# Fitting a helical minibinder to vacuolar protein-sorting-associated protein 25

This site asks a binder to cover exposed aromatic and aliphatic side chains while accommodating the amide, hydroxyl and carboxylate groups among them. It lies on helices and loops of vacuolar protein-sorting-associated protein 25 from Paraneoptera, and the binder is a 90-residue miniprotein. All structures and outcomes here are computed predictions, with no binding measured.

Target sequence: MDEDFDWPWQYNFPPFFTIQVNRETLNLQIQAWKQLVLDYLKAKKQSILDVREAQQTPLFRNTSINRQLSVDGIVQVMEDLSKTGHAESVDKSKNRWYIYWEPVEELSAAVYRWASNNGFIGSVCTLYELIEGENTIDEVFYNLEEDVLLKVLKRLEHENKAEIMILDDSKGVKFF

Starting binder sequence: SLFSIKELEKILKKLEKIMDKLIVVQKFLAALKKEVYEEAGGGPLNESQKAKVAEIEKYQKPVIQKMMLVDQAMAAVMKEIERLKKAQNQ

Predicted structure:
């Protein structure tokens, strides 16, 4: 069990792990799961989720009550997260998902604000400096997966606030 | 005062997010309980149904209690914001 995470009451309620057949009850169950999933993944700084791997983690498996959410249940939660801009399927198999702890618009704004506040307007940063750098450790975008960060930066690029570029076999971004 | 209006508005927003999460969980538990009563068709619950309701209510009690505390905190924060805004106009 992950002792550093503050599990909500429903995590220890066995029916929470059984996909409900009543449509209204199912919708409420999925909403409660969305809250838990986002809170957990944000706390772990995890921005990509593999459904079959995640099923074996404490997020979806509570060994103290011998309960586990089904793969179908996890996919339903991910699909609903996608409707609110908090997830995006990597491929058509729906086994891997990008996770946006905040909406992509909020993440892109946080990156630009950081660049502006720290004197990087007109300068180039590596993607590493943004997600693993010394100057970003307290930022909401720290430790994002590179592919997730690229989607965040592409929104700034569409707004003419940044340009993604190649730097000696790595990627960088210039802010304007 | 210990907090600015802007700091209090940030606190209020956090409390609202907590309340939203609690409301969804409470509604889920209430929906499960409603299904037990519907199964009984308006009649008295049998022993199995009574046990189901009792278990659901065990999880509802701390959720409802926390909702009451969050609601009280939100009301207190809102009252302080109004006090500070009124003081600014004097």
């Amino acid at each position: 069990m992950d002792e550093d995470f503050d599990w909500p009451w429903q995590y220890n309620f066995p029916p929470f792990f059984t996909i409900q057949v009543n449509r209204e009850t199912l919708n409420l169950q999925i909403q409660a799961w969305k809250q838990l999933v986002l809170d957990y993944l944000k706390a772990k700084k995890q921005s990509i989720l593999d459904v079959r791997e995640a099923q074996q983690t404490p997020l979806f498996r509570n060994t103290s009550i011998n309960r586990q959410l089904s793969v179908d249940g996890i996919v339903q939660v991910m699909e609903d997260l996608s409707k609110t801009g908090h997830a995006e399927s990597v491929d058509k198999s729906k086994n891997r998902w990008y996770i946006y702890w905040e909406p992509v618009e909020e993440l892109s704004a946080a990156v630009y604000r950081w660049a502006s506040n720290n004197g990087f307007i007109g300068s180039v940063c590596t993607l590493y400096e943004l997600i693993e750098g010394e100057n970003t450790i307290d930022e909401v975008f720290y430790n994002l997966e590179e592919d997730v960060l690229l989607k965040v930066l592409k929104r700034l690029e569409h707004e003419n606030k940044a340009e993604i570029m190649i730097l000696d076999d790595s990627k960088g971004v210039k802010f304007f | 005062s210990l907090f600015s209006i802007k700091e209090l508005e940030k606190i209020l927003k956090k409390l609202e997010k907590i309340m939203d999460k609690l409301i969804v969980v409470q509604k889920f538990l209430a929906a499960l309980k409603k299904e037990v009563y519907e199964e009984a068709g308006g009649g008295p619950l049998n022993e199995s149904q009574k046990a189901k309701v009792a278990e659901i209510e065990k999880y509802q009690k701390p959720v409802i209690q926390k909702m009451m505390l969050v609601d009280q905190a939100m009301a207190a924060v809102m009252k302080e914001i109004e006090r500070l805004k009124k003081a600014q106009n004097q």

Binder helix 1 runs across the site, with Phe28 nestled among target Phe13, Phe16, Thr25, Leu28 and Gln29. Helix 2 meets target Trp9, Asn12 and Phe13. Each trial alters the current lead, which is initially the starting binder.

## 1. Leu84→Lys

Leu84→Lys, late in binder helix 2, is predicted to be harmless but brings no gain. Neither side chain makes lasting contact with the target, which probably explains why the added charge matters little. Leucine stays.

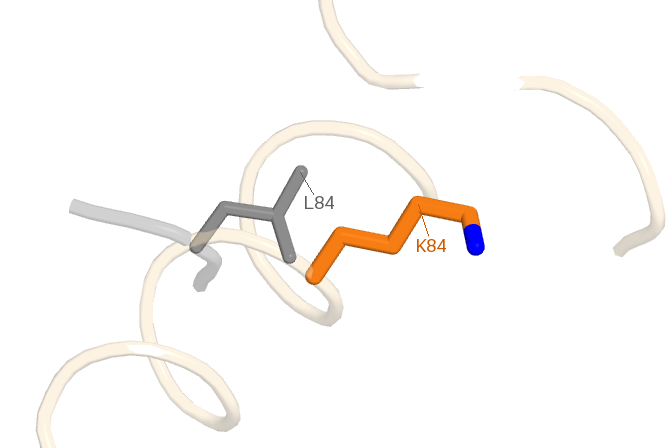
Leu84→Lys, with the old side chain gray and the new one orange; target residues, blue in close-ups, are too distant to appear here. Each close-up shows one of several predicted models, with close polar atoms joined by dashes; the discussion ignores those that don't recur across predictions.

## 2. Leu32→Lys

Leu32→Lys in helix 1 scores far below the current lead and is dropped. Leucine rests against target Phe13, Gln20 and Thr25, whereas the lysine variant cannot be placed reliably on the target. A likely cause is the cost of partly burying a charge where a nonpolar side chain sits.

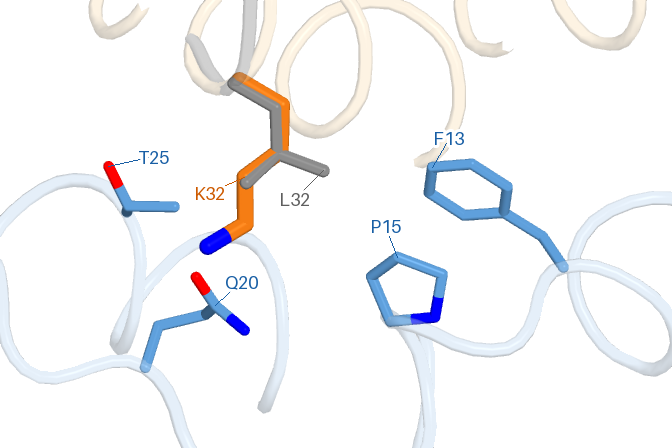
Leu32→Lys, overlaid on the earlier design's pose, with target Phe13, Pro15, Gln20 and Thr25.

## 3. Glu35→Thr

With Glu35→Thr in helix 1, the design is predicted to bind more weakly. Both side chains touch target Asn22, but only glutamate hydrogen-bonds to target Thr25. Threonine may be too short to reach that hydroxyl. Glutamate stays.

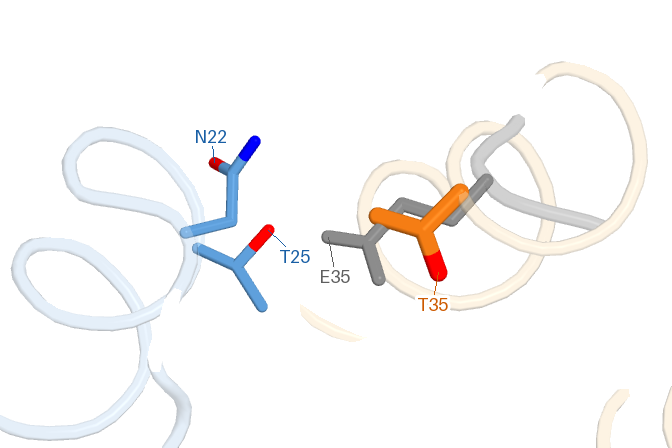
Glu35→Thr beside target Asn22 and Thr25.

## 4. Val24→Ile

Val24→Ile in helix 1 comes out ahead in the prediction and joins the current lead. Isoleucine keeps valine's contacts with target Gln31 and Ala32 and also reaches Gln35. Its extra carbon plausibly fills space against the target helix while preserving the β-branched shape.

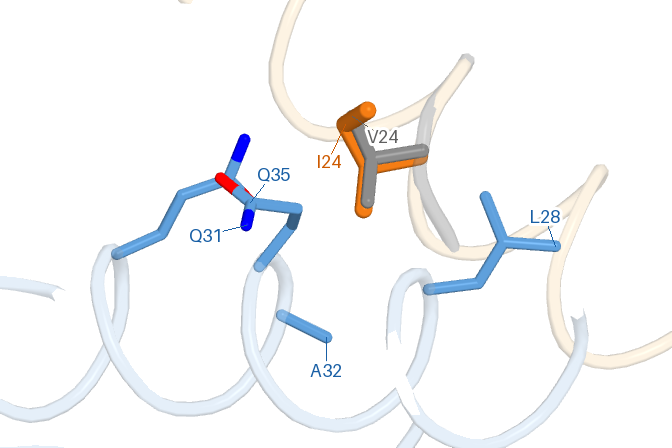
Val24→Ile with target Leu28, Gln31, Ala32 and Gln35.

## 5. Asp20→Gln/Lys21→Thr

The helix 1 pair Asp20→Gln/Lys21→Thr is predicted to be harmful and is not kept. Binder position 20 loses its faint contact with target Gln35. Lys21 lies along that glutamine and forms a salt bridge with target Asp39, while threonine only grazes target Gln10 and Gln35.

Elsewhere, binder Lys17 takes over the salt bridge, and binder Tyr59 loses its packing against target Asn12. The setback cannot be assigned to either replacement alone.

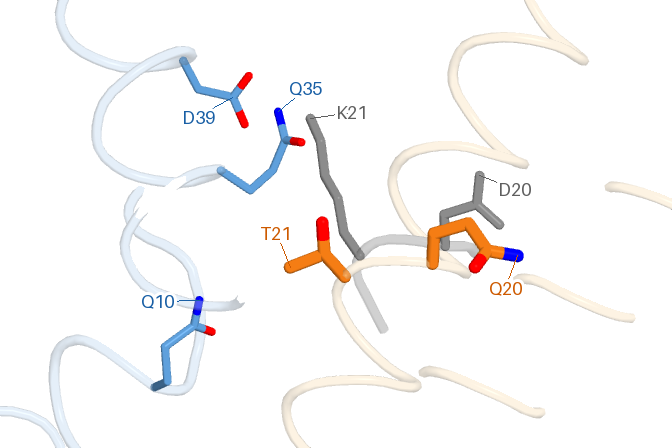
Asp20→Gln/Lys21→Thr with target Gln10, Gln35 and Asp39.

## 6. Lys27→Arg/Pro62→Glu

Lys27→Arg/Pro62→Glu comes out far behind in the prediction and is discarded. In helix 1, arginine lies against target Leu28 just as lysine does. In helix 2, proline's nonpolar contact with target Trp9 gives way to a hydrogen bond from glutamate, and binder Tyr59 stops packing against target Asn12. The indole may prefer nonpolar cover to a carboxylate, but the replacements are not tested separately.

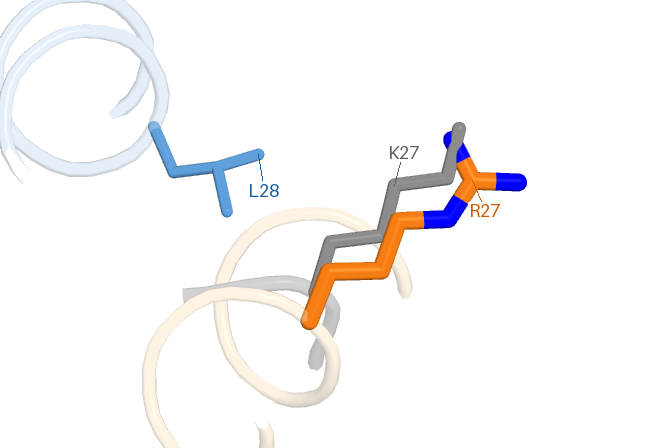
Lys27→Arg beside target Leu28.

## 7. Ala31→Gly/Glu35→Lys

Ala31→Gly/Glu35→Lys, both in helix 1, scores far below the current lead, which stands. Alanine touches target Thr25, and glutamate contacts target Asn22 and Thr25, hydrogen-bonding to the latter. The variant's placement is too uncertain to give contacts. Glycine could loosen the helix and lysine reverses a charge, so either or both might be responsible.

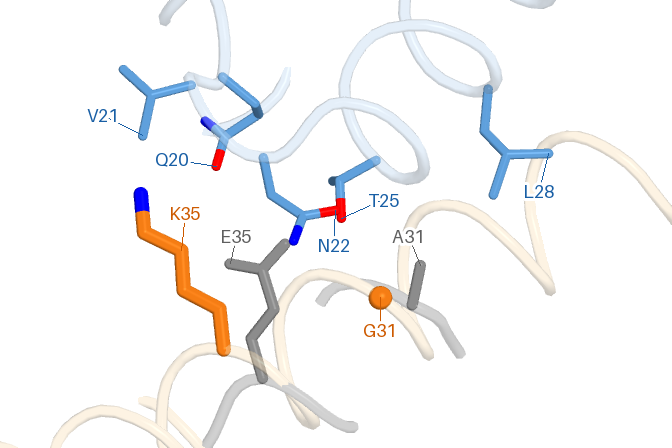
Ala31→Gly/Glu35→Lys with target Gln20, Val21, Asn22, Thr25 and Leu28.

## 8. Leu32→Lys

Repeated on the binder carrying Ile24, Leu32→Lys is again predicted to be very harmful. Leucine's fit against target Phe13, Gln20 and Thr25 gives way to a complex with no dependable arrangement. The gain at position 24 apparently cannot offset a charge here, and leucine remains.

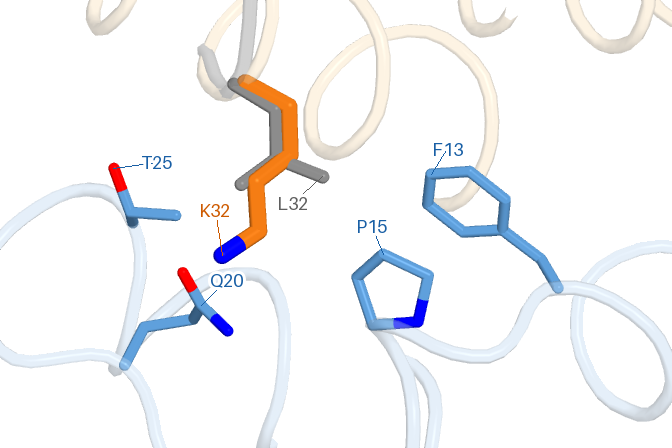
Leu32→Lys, superimposed on the earlier design's pose, with target Phe13, Pro15, Gln20 and Thr25.

## 9. Leu2→Asn

Leu2→Asn, in the binder's N-terminal loop, scores about level with the current lead and is not adopted. Neither residue engages the target consistently. Binder Glu35 loses its packing against target Thr25 but keeps the hydrogen bond, at no evident cost.

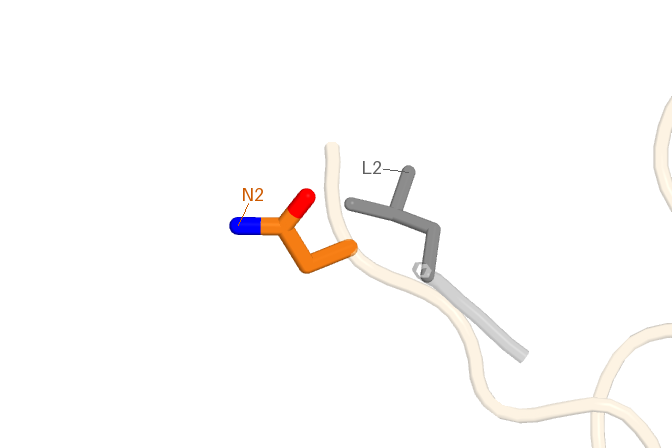
Leu2→Asn, with no target residue near enough to draw.

## 10. Val25→Phe

The design with Val25→Phe in helix 1 is predicted to bind more tightly and becomes the current lead. Valine reaches only target Gln10, whereas phenylalanine also meets Trp9 and Phe13. Joining this aromatic cluster probably buries more nonpolar surface.

Contact with target Gln20 passes from binder Leu32 to Phe28. Binder Glu35 and Tyr59 lose packing against target Thr25 and Asn12, respectively, though their hydrogen bonds persist.

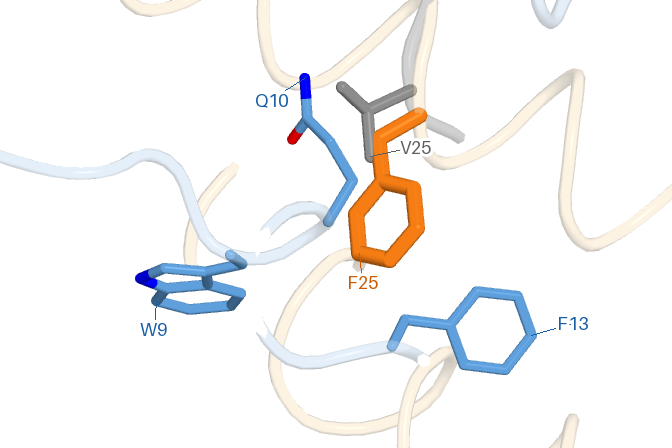
Val25→Phe with target Trp9, Gln10 and Phe13.

## 11. Phe25→Thr

At the same position, Phe25→Thr comes out behind in the prediction. Threonine touches and hydrogen-bonds to target Gln10 but gives up Trp9 and Phe13, while contact with target Gln20 returns from binder Phe28 to Leu32. The new bond seems a poor exchange for the ring contacts. Phenylalanine stays.

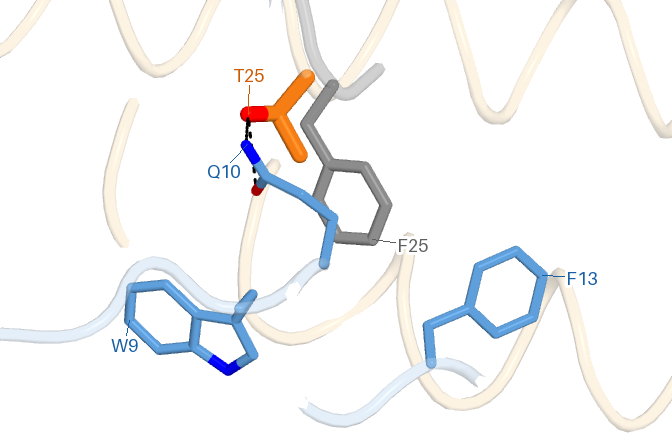
Phe25→Thr with target Trp9, Gln10 and Phe13.

## 12. Lys21→Ala

Lys21→Ala in helix 1 is predicted to be harmless, and the current lead is unchanged. Alanine loses both the contact with target Gln35 and the salt bridge to Asp39. That ion pair apparently adds little, as is common where water competes for the charges. Losing it is therefore unlikely, by itself, to explain trial 5.

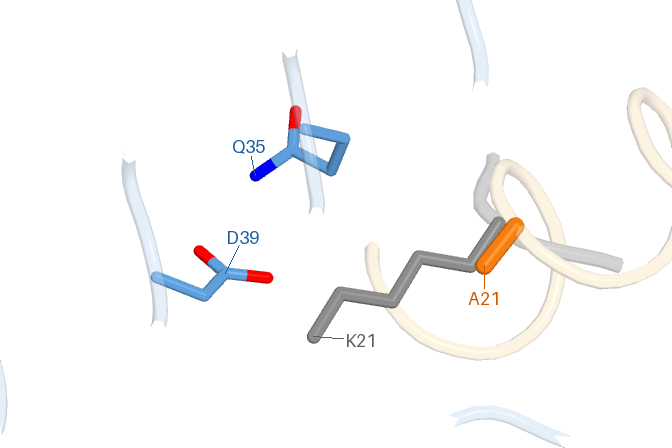
Lys21→Ala near target Gln35 and Asp39.

## 13. Lys17→Arg

Lys17→Arg, a turn earlier in helix 1, scores about the same as the current lead and is not carried forward. Lysine has no regular partner on the target, while arginine forms a salt bridge with target Asp39. Adding an ion pair here seems to matter as little as removing one.

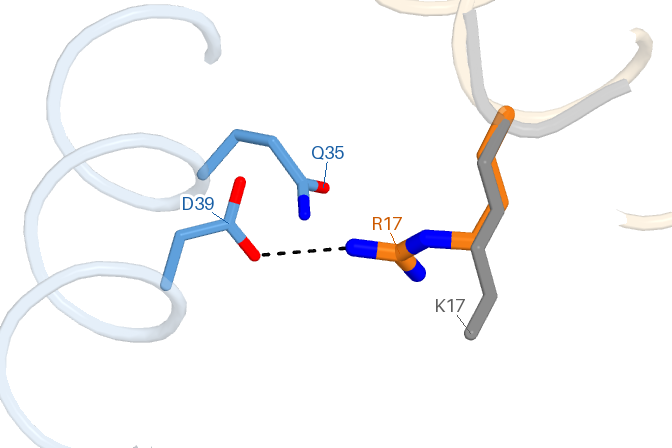
Lys17→Arg near target Gln35 and Asp39.

## 14. Leu32→His

With Leu32→His in helix 1, the design is predicted to bind more weakly, so leucine is retained. Histidine keeps the contacts with target Phe13 and Thr25 and adds packing and a hydrogen bond with Gln20. The contacts alone do not explain the loss. Together with the lysine results, it suggests that polar groups are costly to bury here.

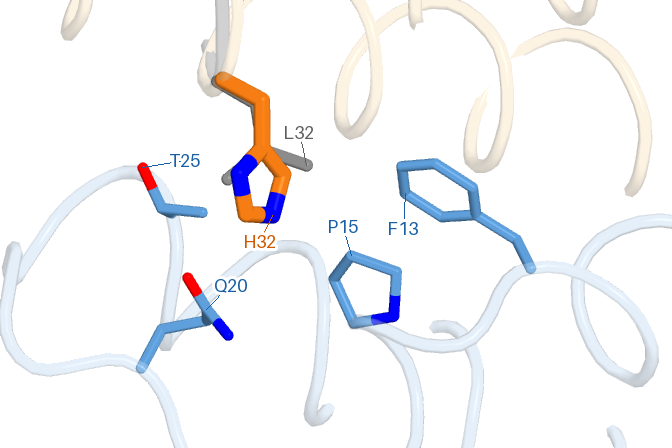
Leu32→His with target Phe13, Pro15, Gln20 and Thr25.

## 15. Glu35→Lys

On its own, Glu35→Lys in helix 1 scores far below the current lead and is rejected. The contact with target Asn22 and hydrogen bond to Thr25 disappear, and lysine merely brushes target Gln20, although binder Tyr59 regains packing against target Asn12.

Lysine cannot accept a hydrogen bond through its side chain, and threonine is short, so both results point to a need for a long acceptor. This replacement could also account for trial 7, though glycine's effect remains unknown.

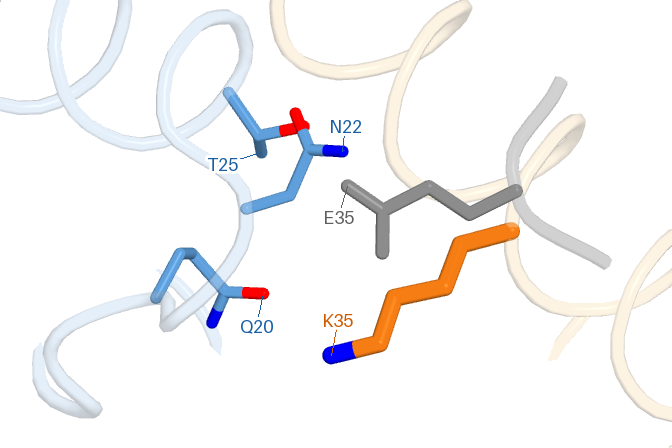
Glu35→Lys with target Gln20, Asn22 and Thr25.

## 16. Asp20→Asn/Tyr59→Phe

Asp20→Asn/Tyr59→Phe is predicted to be helpful, and both replacements enter the current lead. In helix 1, asparagine lightly touches target Gln35, where aspartate now has no stable contact. In helix 2, tyrosine touches target Phe13 and hydrogen-bonds to the Asn12 backbone. Phenylalanine gives up that bond and lies against target Trp9, Asn12 and Phe13.

Binder Leu22 also gains contact with target Trp9, as do binder Glu55 and Ile56 with target Phe13. Removing the hydroxyl may let both helices settle around these rings, but neither replacement is isolated.

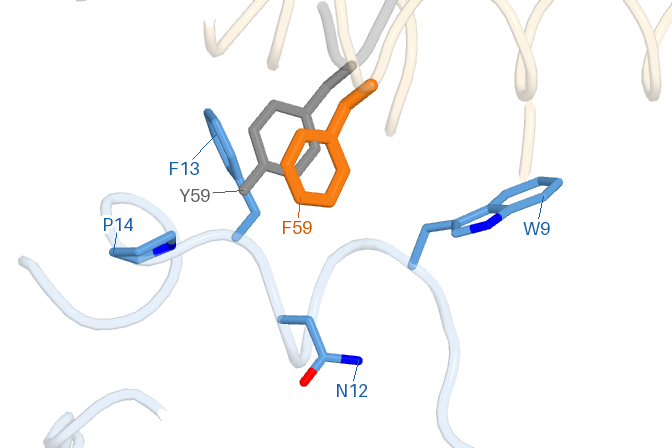
Tyr59→Phe with target Trp9, Asn12, Phe13 and Pro14.

## 17. Phe25→Ile/Phe59→Leu

Phe25→Ile/Phe59→Leu, spanning both helices, comes out far behind in the prediction and is dropped. Isoleucine keeps target Gln10 but loses Trp9 and Phe13, while leucine keeps target Trp9 and Phe13 but loses Asn12. Binder Leu22 and Phe28 also lose touch with target Trp9 and Gln20, respectively. Hydrophobicity alone seems insufficient without the reach and flat faces of the rings, although each replacement's share is unresolved.

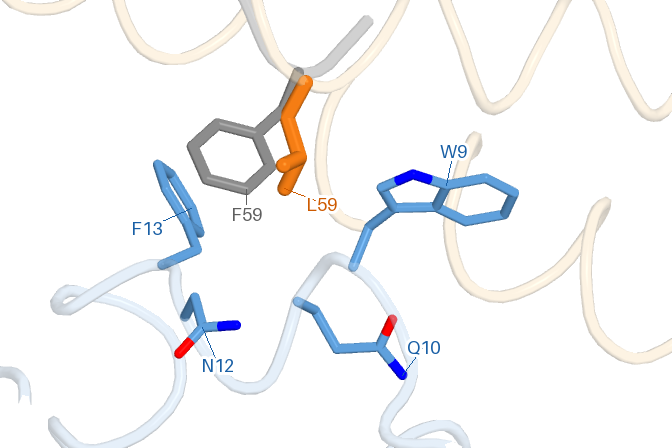
Phe59→Leu with target Trp9, Gln10, Asn12 and Phe13.

## The resulting design

The best design comes from trial 16, carries Asp20→Asn/Val24→Ile/Val25→Phe/Tyr59→Phe, and scores far above the starting binder. Its interface is predicted with confidence.

Final binder sequence: SLFSIKELEKILKKLEKIMNKLIIFQKFLAALKKEVYEEAGGGPLNESQKAKVAEIEKFQKPVIQKMMLVDQAMAAVMKEIERLKKAQNQ

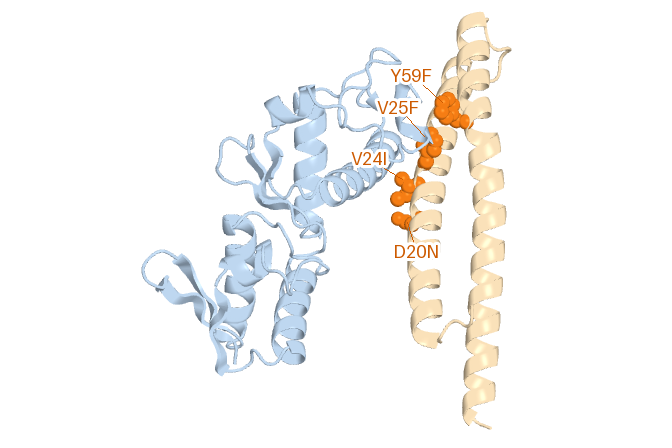
The final complex, with the target pale blue, the binder pale orange and side chains that differ from the start as orange spheres.

## What this target wants

The predictions favor nonpolar cover around target Trp9 and Phe13. Phenylalanine at binder position 25 has the clearest support, while the evidence for Phe59 comes only from paired replacements. Binder Leu22, Pro62, Val63 and Lys66 surround the tryptophan, and Leu29, Glu55 and Ile56 border target Phe13. Binder Phe28 sits at the heart of the modelled interface but is never varied.

Along binder helix 1, the predictions prefer isoleucine to valine at 24, nonpolar leucine at 32, and glutamate at 35 to hydrogen-bond with target Thr25. Salt bridges to target Asp39 make little difference, as do the replacements tried at distant binder positions 2 and 84.

The predictions disfavor small side chains at binder position 25, lysine or histidine at 32, and threonine or lysine at 35. Asp20→Gln/Lys21→Thr and Lys27→Arg/Pro62→Glu are disfavored as pairs. In these models, a new hydrogen bond is not enough reason to replace a well-seated nonpolar side chain.